The target is a fibronectin type-III domain of the human collagen alpha-1(VII) chain.

Target sequence: GPELTIQNTTAHSLLVAWRSVPGATGYRVTWRVLSGGPTQQQELGPGQGSVLLRDLEPGTDYEVTVSTLFGRSVGPATSLMARTDAS

Starting nanobody binder, numbered sequentially along its chain: QVQLVESGGGSVQAGGSLRLSCAASGNTRSLLFMGWFRQAPGKEREGVAALLTSSGKTYYADSVKGRFTVSLDNAKNTVYLQMNSLKPEDTALYYCAAGQAFLSDNLPPVNPGVYWGQGTQVTVSA

A model of the two together, with the target as the first chain:
Amino acid sequence: GPELTIQNTTAHSLLVAWRSVPGATGYRVTWRVLSGGPTQQQELGPGQGSVLLRDLEPGTDYEVTVSTLFGRSVGPATSLMARTDAS
Amino acid sequence: QVQLVESGGGSVQAGGSLRLSCAASGNTRSLLFMGWFRQAPGKEREGVAALLTSSGKTYYADSVKGRFTVSLDNAKNTVYLQMNSLKPEDTALYYCAAGQAFLSDNLPPVNPGVYWGQGTQVTVSA
């Protein structure tokens, strides 16, 4: 899956970035509180290489997964854990 | 604005033990993980062991599992690597690493926003 980086953090957001995957038709981004909770999801187009995850809790650890899409197929995924800033 | 200072490296014969320490200072509350990487001459830097500061969950490279133990003293902001049953192939420069993000499917060798120590040499003779 795509290598992930954190480009910026605030108390309520994470900016996640990756390098475009040749042949991808898009990306599926999921995130959840690392200790547990519901998973949120957003799909992005093939030209997108970053996403701002918003409305997050401060000082909280999240697991973020980016899956590459190839048409209707879900390709390789990569996961990253990150902590939002304290409030 | 985190500084990491390693200590505890040295020379030991195969089968011996060493304990590495890494003290963190500065904005340590931002650290999601603390851990250890190593680089042997002519090889790429590789992850050795790491832990998540909130849960204490640990991660180990397969080559060290069962022999090395990573632990954290929260009061001192110090992460340790207990290395037992050392082998010549463990010879490397060992770096402490810490940061706000961690790749869960592999110990990352380099990632933006990761703080690194200066390294401490471990040499294991046959």

All structures and binding effects described here are computed, not measured.

Say we engineer p.Gln100Lys into the starting binder, the reference until a design beats it. Gain, loss, or no real change in binding?

Prediction: No real change. In the binder's CDR3 loop, lysine keeps glutamine's hydrogen bond to target Thr9 and its backbone pairing with target Arg83. It forms a salt bridge with target Asp85 but gives up packing and another hydrogen bond to Arg83, so the effects may cancel. Gln100 stays.

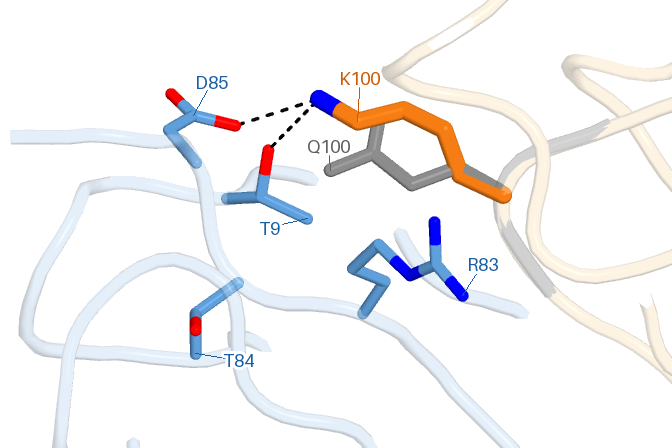
The p.Gln100Lys change beside target Thr9, Arg83 and Asp85, with the old side chain gray, the new one orange and target residues blue. Each close-up shows one of several predicted models, with close polar atoms joined by dashes; the text counts only contacts that most of the models share.

If p.Asp105Asn is the only difference from the reference, does binding remain the same?

Prediction: Yes, about the same. Binder Asp105, in CDR3, only grazes target Ala77, Thr78 and Ser79, and asparagine makes no lasting contact. Binder Ala101 also slips off target Leu80. The charge appears to matter little here, and Asp105 stays.

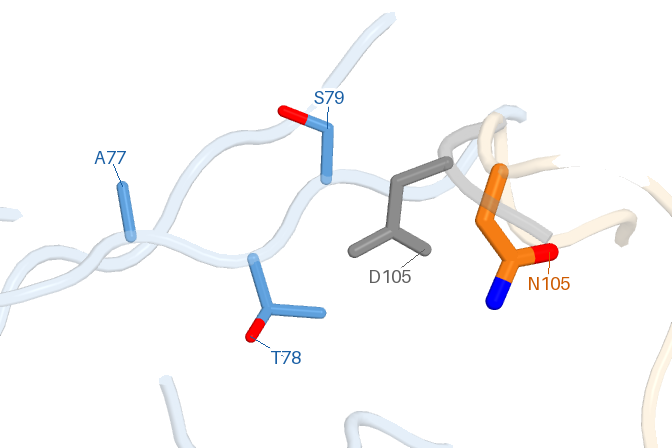
The p.Asp105Asn change with target Ala77, Thr78 and Ser79.

True or false: compared with the reference, p.Leu103Ser changes binding very little.

Prediction: False; binding improves, and this design becomes the reference. In CDR3, leucine rests against target Leu80, whereas serine hydrogen-bonds to the backbone of target Ser79. A small polar group may suit this strand better, although binder Ser104 loses its own backbone bond to Ser79 and binder Ala101 loses contact with Leu80.

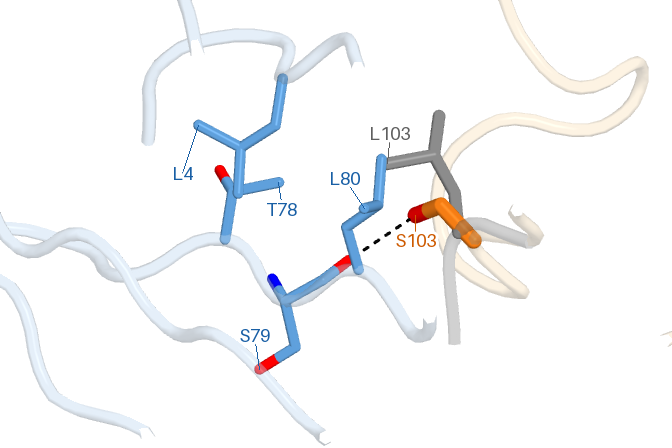
The p.Leu103Ser change with target Ser79 and Leu80.

Say we introduce p.Pro109Lys. Gain, loss, or no real change in binding?

Prediction: No real change. Binder Pro109, in CDR3, has no stable partner, while lysine reaches Glu3 in a target loop and forms a salt bridge. Such pairs often gain little because water competes for both charges, which may apply here. The reference stands.

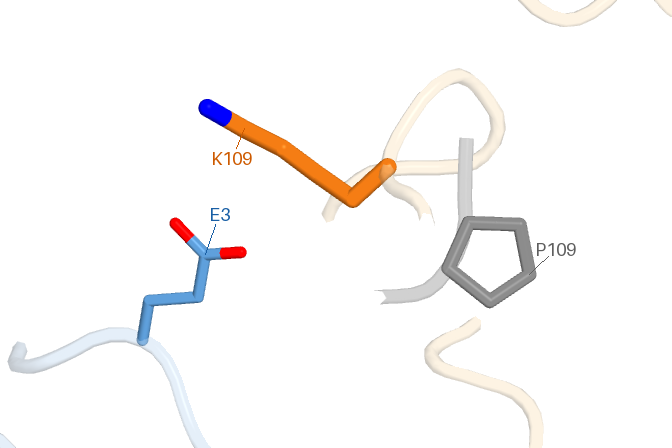
The p.Pro109Lys change with target Glu3.

If p.Phe102Gly is the only difference from the reference, does binding remain the same?

Prediction: No, it decreases. Glycine preserves this CDR3 position's backbone bond with target Met81 but has no ring to lay against that residue. Binder Ser104 gains contacts with target Glu63 and Ser79, while binder Ser103 loses its hydrogen bond. Lost packing and a floppier loop probably outweigh the additions, and Phe102 stays.

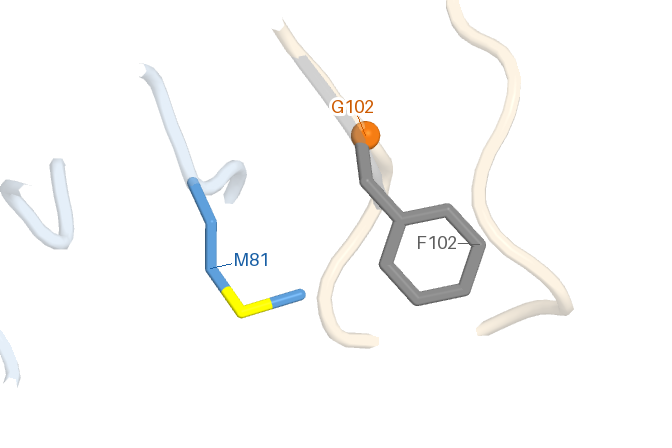
The p.Phe102Gly change with target Met81.

True or false: compared with the reference, p.Gln100Trp changes binding very little.

Prediction: False; binding deteriorates. Tryptophan retains the backbone pairing with target Arg83 but loses glutamine's hydrogen bonds to target Asp85 and the Arg83 backbone. Binder Thr53 also lets go of Arg83, and binder Ala101 of target Ala82. The bulky ring seems ill suited to this polar patch, and Gln100 stays.

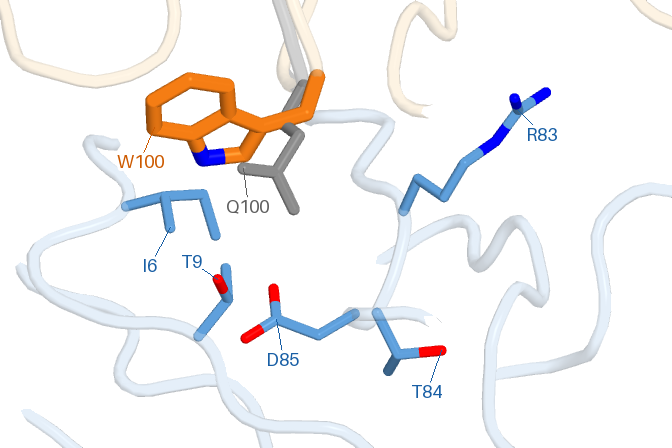
The p.Gln100Trp change with target Thr9, Arg83 and Asp85.

Say we engineer p.Leu32Ala into the binder. Gain, loss, or no real change in binding?

Prediction: A large loss. Binder Leu32, in CDR1, lies across target Asp61, Met81, Ala82 and Arg83. Alanine reaches only Arg83, and binder Phe102 stops packing against Met81. Leucine's bulk probably both fills this space and supports nearby contacts, and it is retained.

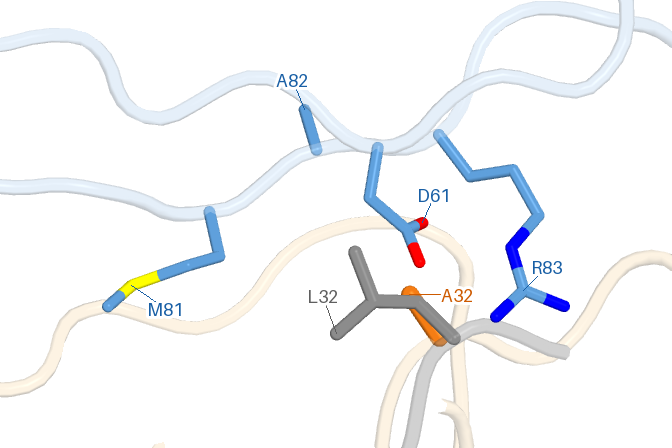
The p.Leu32Ala change with target Asp61, Met81, Ala82 and Arg83.

If p.Ala101Lys is the only difference from the reference, does binding remain the same?

Prediction: No, it decreases sharply. Binder Ala101, in CDR3, tucks against target Ile6 and Ala82. The lysine design cannot be placed reliably on the target, so its contacts are unknown, but a long, charged side chain plausibly fits this nonpolar spot poorly. The reference stands.

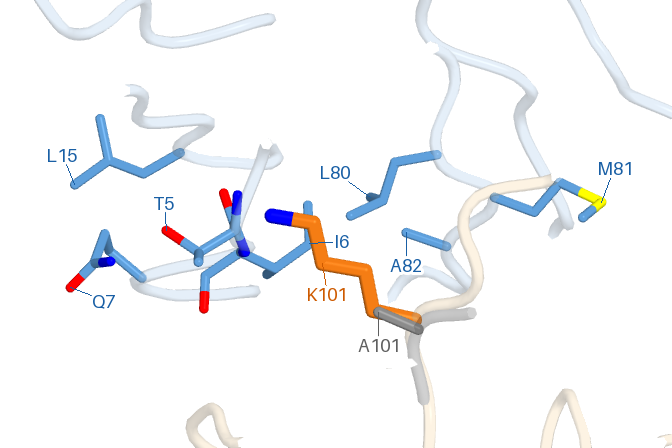
The p.Ala101Lys design laid onto the earlier design's pose, with target Ile6, Leu80 and Ala82.

True or false: compared with the reference, p.Ser30His changes binding very little.

Prediction: False; binding deteriorates. At this CDR1 position, serine and histidine both merely brush target Arg83, so the contacts do not explain the result. Ser30 stays.

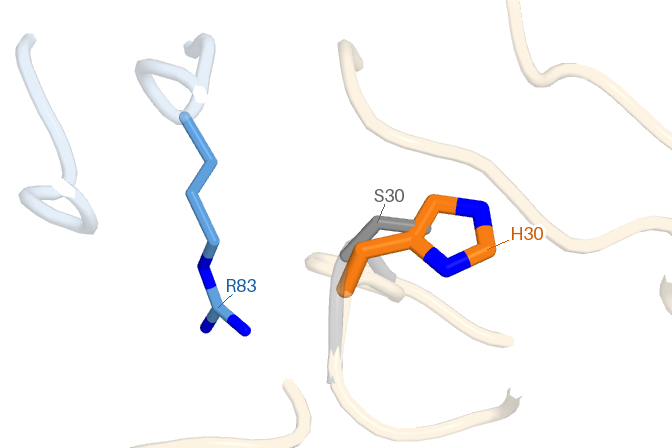
The p.Ser30His change with target Arg83.

Say we combine p.Leu52Phe, p.Gln100Met and p.Ala101Ile. Gain, loss, or no real change in binding?

Prediction: A large loss. In CDR2, binder Phe52 keeps leucine's contact with target Met81 and adds target Leu34, whose backbone bonds to binder Lys57. However, binder Met100 lacks glutamine's bonds to target Arg83 and Asp85, and binder Ile101 meets target Leu80 instead of Ile6 and Ala82. Binder Leu32 and Ser54 lose contact with target Arg83 and Asp61, respectively. The broken polar network may be responsible, but no single change can be blamed, and none is kept.

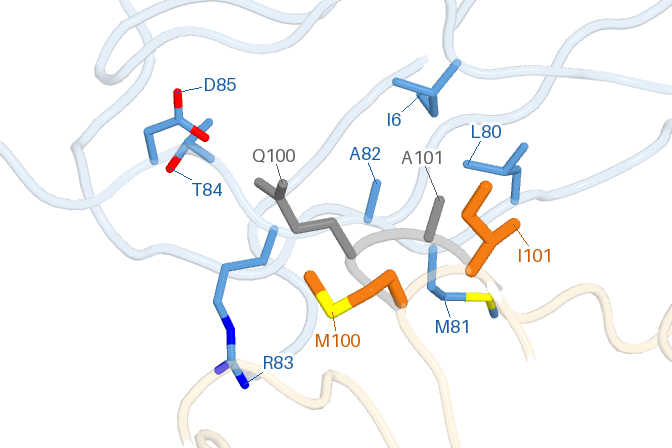
The p.Gln100Met and p.Ala101Ile changes with target Ile6, Leu80, Arg83 and Asp85.

If p.Ala101Val is the only difference from the reference, does binding remain the same?

Prediction: No, it increases, making this design the reference. Alanine touches target Ile6 and Ala82, whereas valine spans target Ile6 and Leu80. Its compact, branched side chain probably fills the gap between these hydrophobic strand residues without lysine's charge or isoleucine's extra bulk.

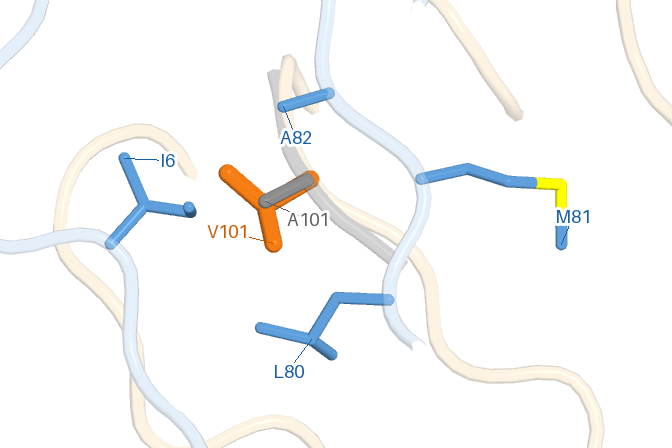
The p.Ala101Val change with target Ile6, Leu80 and Ala82.

True or false: compared with the reference, p.Gly113Lys changes binding very little.

Prediction: True. Binder Gly113, in CDR3, makes no consistent contact, while lysine hydrogen-bonds to target Thr9 and pairs with the charge of target Asp85. The cost of immobilizing a flexible side chain may offset these additions. Gly113 stays.

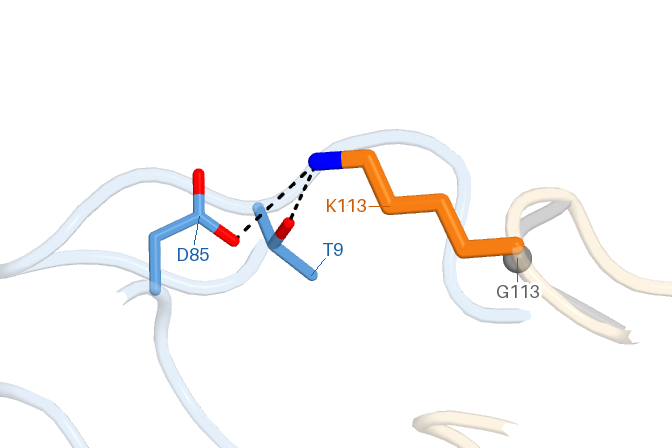
The p.Gly113Lys change with target Thr9 and Asp85.

Say we combine p.Ser54Gly, p.Pro108Asn and p.Pro109Lys. Gain, loss, or no real change in binding?

Prediction: A gain, and all three enter the reference. In CDR2, binder Gly54 gives up serine's hydrogen bond to target Asp61. In CDR3, neither proline holds the target, nor does Asn108, but Lys109 bonds to the backbone of target Leu4. Binder Asp105 also gains a bond to the backbone of target Ser79. Removing two prolines may let the loop settle better, but the credit belongs to the set; p.Pro109Lys alone is neutral in an earlier reference.

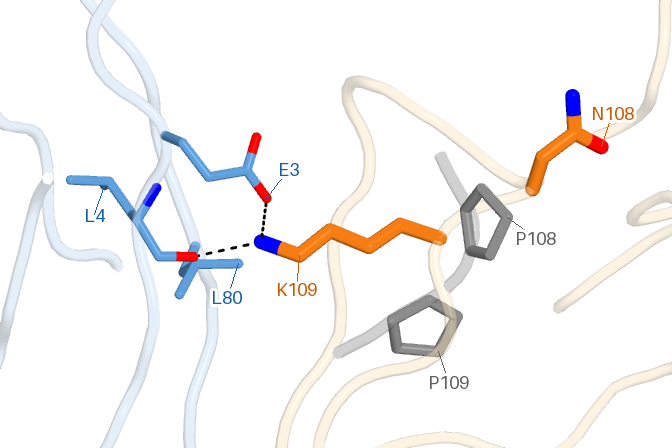
The p.Pro109Lys and p.Pro108Asn changes with target Glu3, Leu4 and Leu80.

If p.Arg29Asp, p.Leu32Pro and p.Phe102Leu are the only differences from the reference, does binding remain the same?

Prediction: No, it decreases sharply. In the reference, the backbones of binder Arg29 (CDR1) and Phe102 bond to target Arg83 and Met81, respectively, and binder Leu32 covers target Asp61, Met81 and Ala82. No trustworthy complex emerges for the new design. Proline might distort CDR1, but the three effects cannot be separated, and none of the changes is kept.

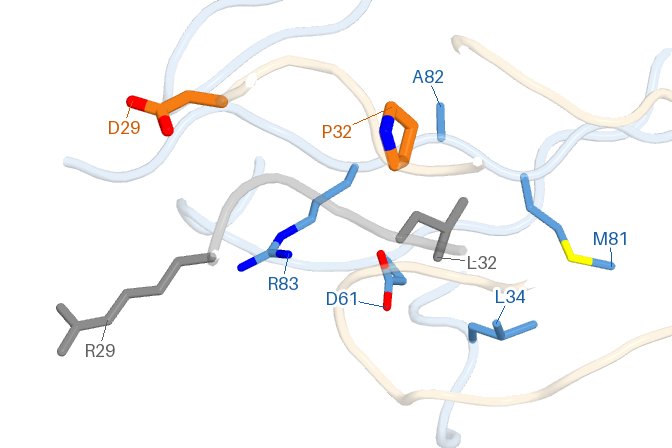
The p.Leu32Pro and p.Arg29Asp changes with target Asp61, Met81 and Arg83.

True or false: compared with the reference, p.Leu32Met changes binding very little.

Prediction: True. Methionine preserves leucine's packing against target Asp61, Met81 and Ala82 and also reaches Arg83. Unlike alanine, it seems to supply enough nonpolar bulk, though the extra reach brings no clear benefit. Leu32 stays.

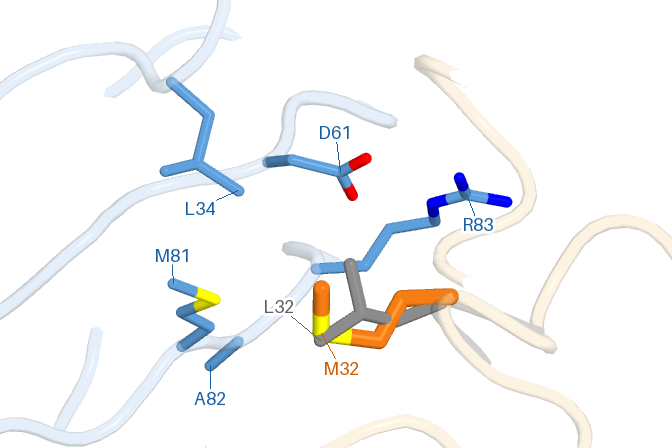
The p.Leu32Met change with target Asp61, Met81, Ala82 and Arg83.

Say we combine p.Leu32Ile, p.Val101Ile and p.Phe102His. Gain, loss, or no real change in binding?

Prediction: A large loss. These changes alter the binder residues that meet target Ile6, Asp61 and the strand from Leu80 to Ala82, and the resulting placement is too uncertain to read contacts from. Different branching, added bulk or a more polar ring could each spoil the fit. The reference stands.

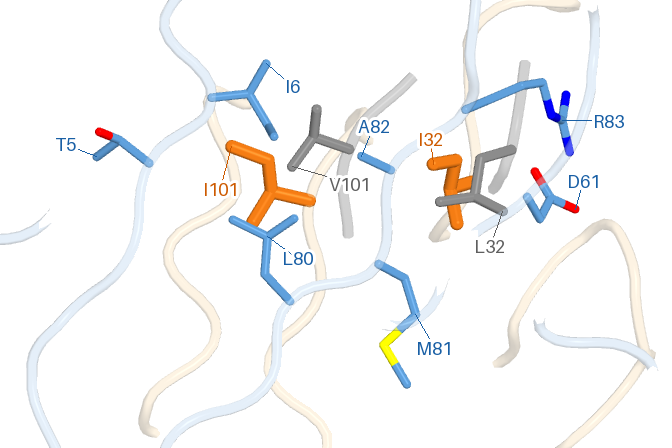
The p.Leu32Ile and p.Val101Ile changes with target Ile6, Asp61, Leu80 and Met81.

If p.Lys109Arg is the only difference from the reference, does binding remain the same?

Prediction: Yes, about the same. Arginine keeps lysine's hydrogen bond to the backbone of target Leu4 and adds packing and a salt bridge with target Glu3. Pairing with that glutamate again appears to offer little, and Lys109 stays.

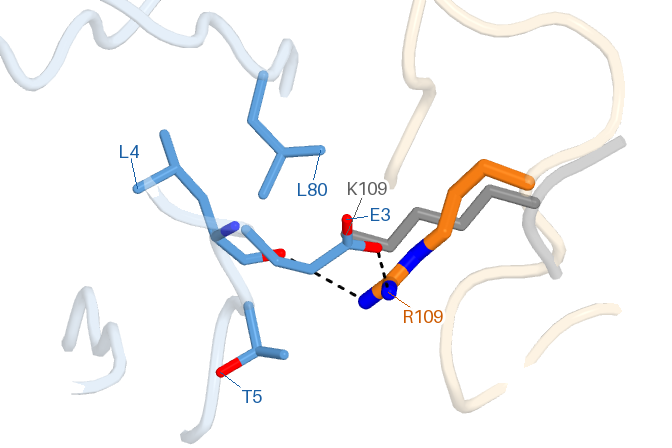
The p.Lys109Arg change with target Glu3 and Leu4.

Which design is best overall?

Prediction: The one carrying p.Ser54Gly, p.Ala101Val, p.Leu103Ser, p.Pro108Asn and p.Pro109Lys. Its interface is modelled with confidence, and it is expected to bind far better than the starting binder.

Final sequence: QVQLVESGGGSVQAGGSLRLSCAASGNTRSLLFMGWFRQAPGKEREGVAALLTGSGKTYYADSVKGRFTVSLDNAKNTVYLQMNSLKPEDTALYYCAAGQVFSSDNLNKVNPGVYWGQGTQVTVSA

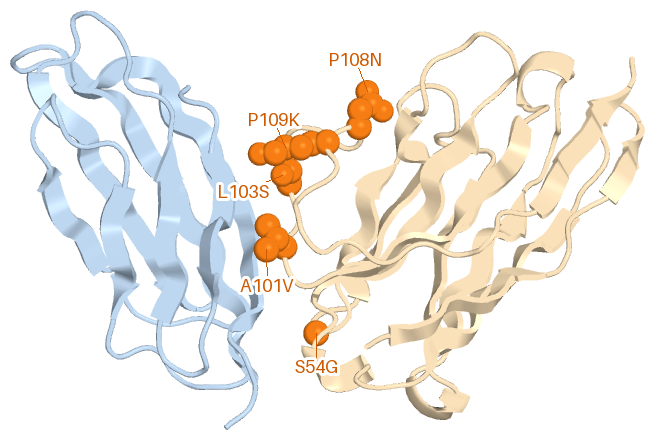
The whole final complex, with the target pale blue, the binder pale orange and side chains that differ from the start as orange spheres.

What does this target want from a binder?

The predictions favor hydrogen bonds along the target strand from Ser79 to Arg83, backed by well-sized nonpolar side chains. Binder positions 32 and 100 to 102 form the core. Position 32 suits leucine or methionine. Position 100 suits glutamine or lysine, both able to reach target Asp85. Valine does best at 101, between target Ile6 and Leu80, and phenylalanine is preferred to glycine at 102, opposite target Met81.

Around this core, binder Arg29, Leu31 and Thr53 bond to target Arg83, and binder Leu52 rests on target Met81. The predictions also favor serine over leucine at binder position 103, and Gly54, Asn108 and Lys109 as a group.

They disfavor stripping the bulk from binder positions 32 or 102, and placing tryptophan at 100, lysine at 101 or histidine at 30. Every design that replaces several core residues together fares far worse, while added salt bridges to target Glu3 or Asp85 bring no clear predicted gain on their own.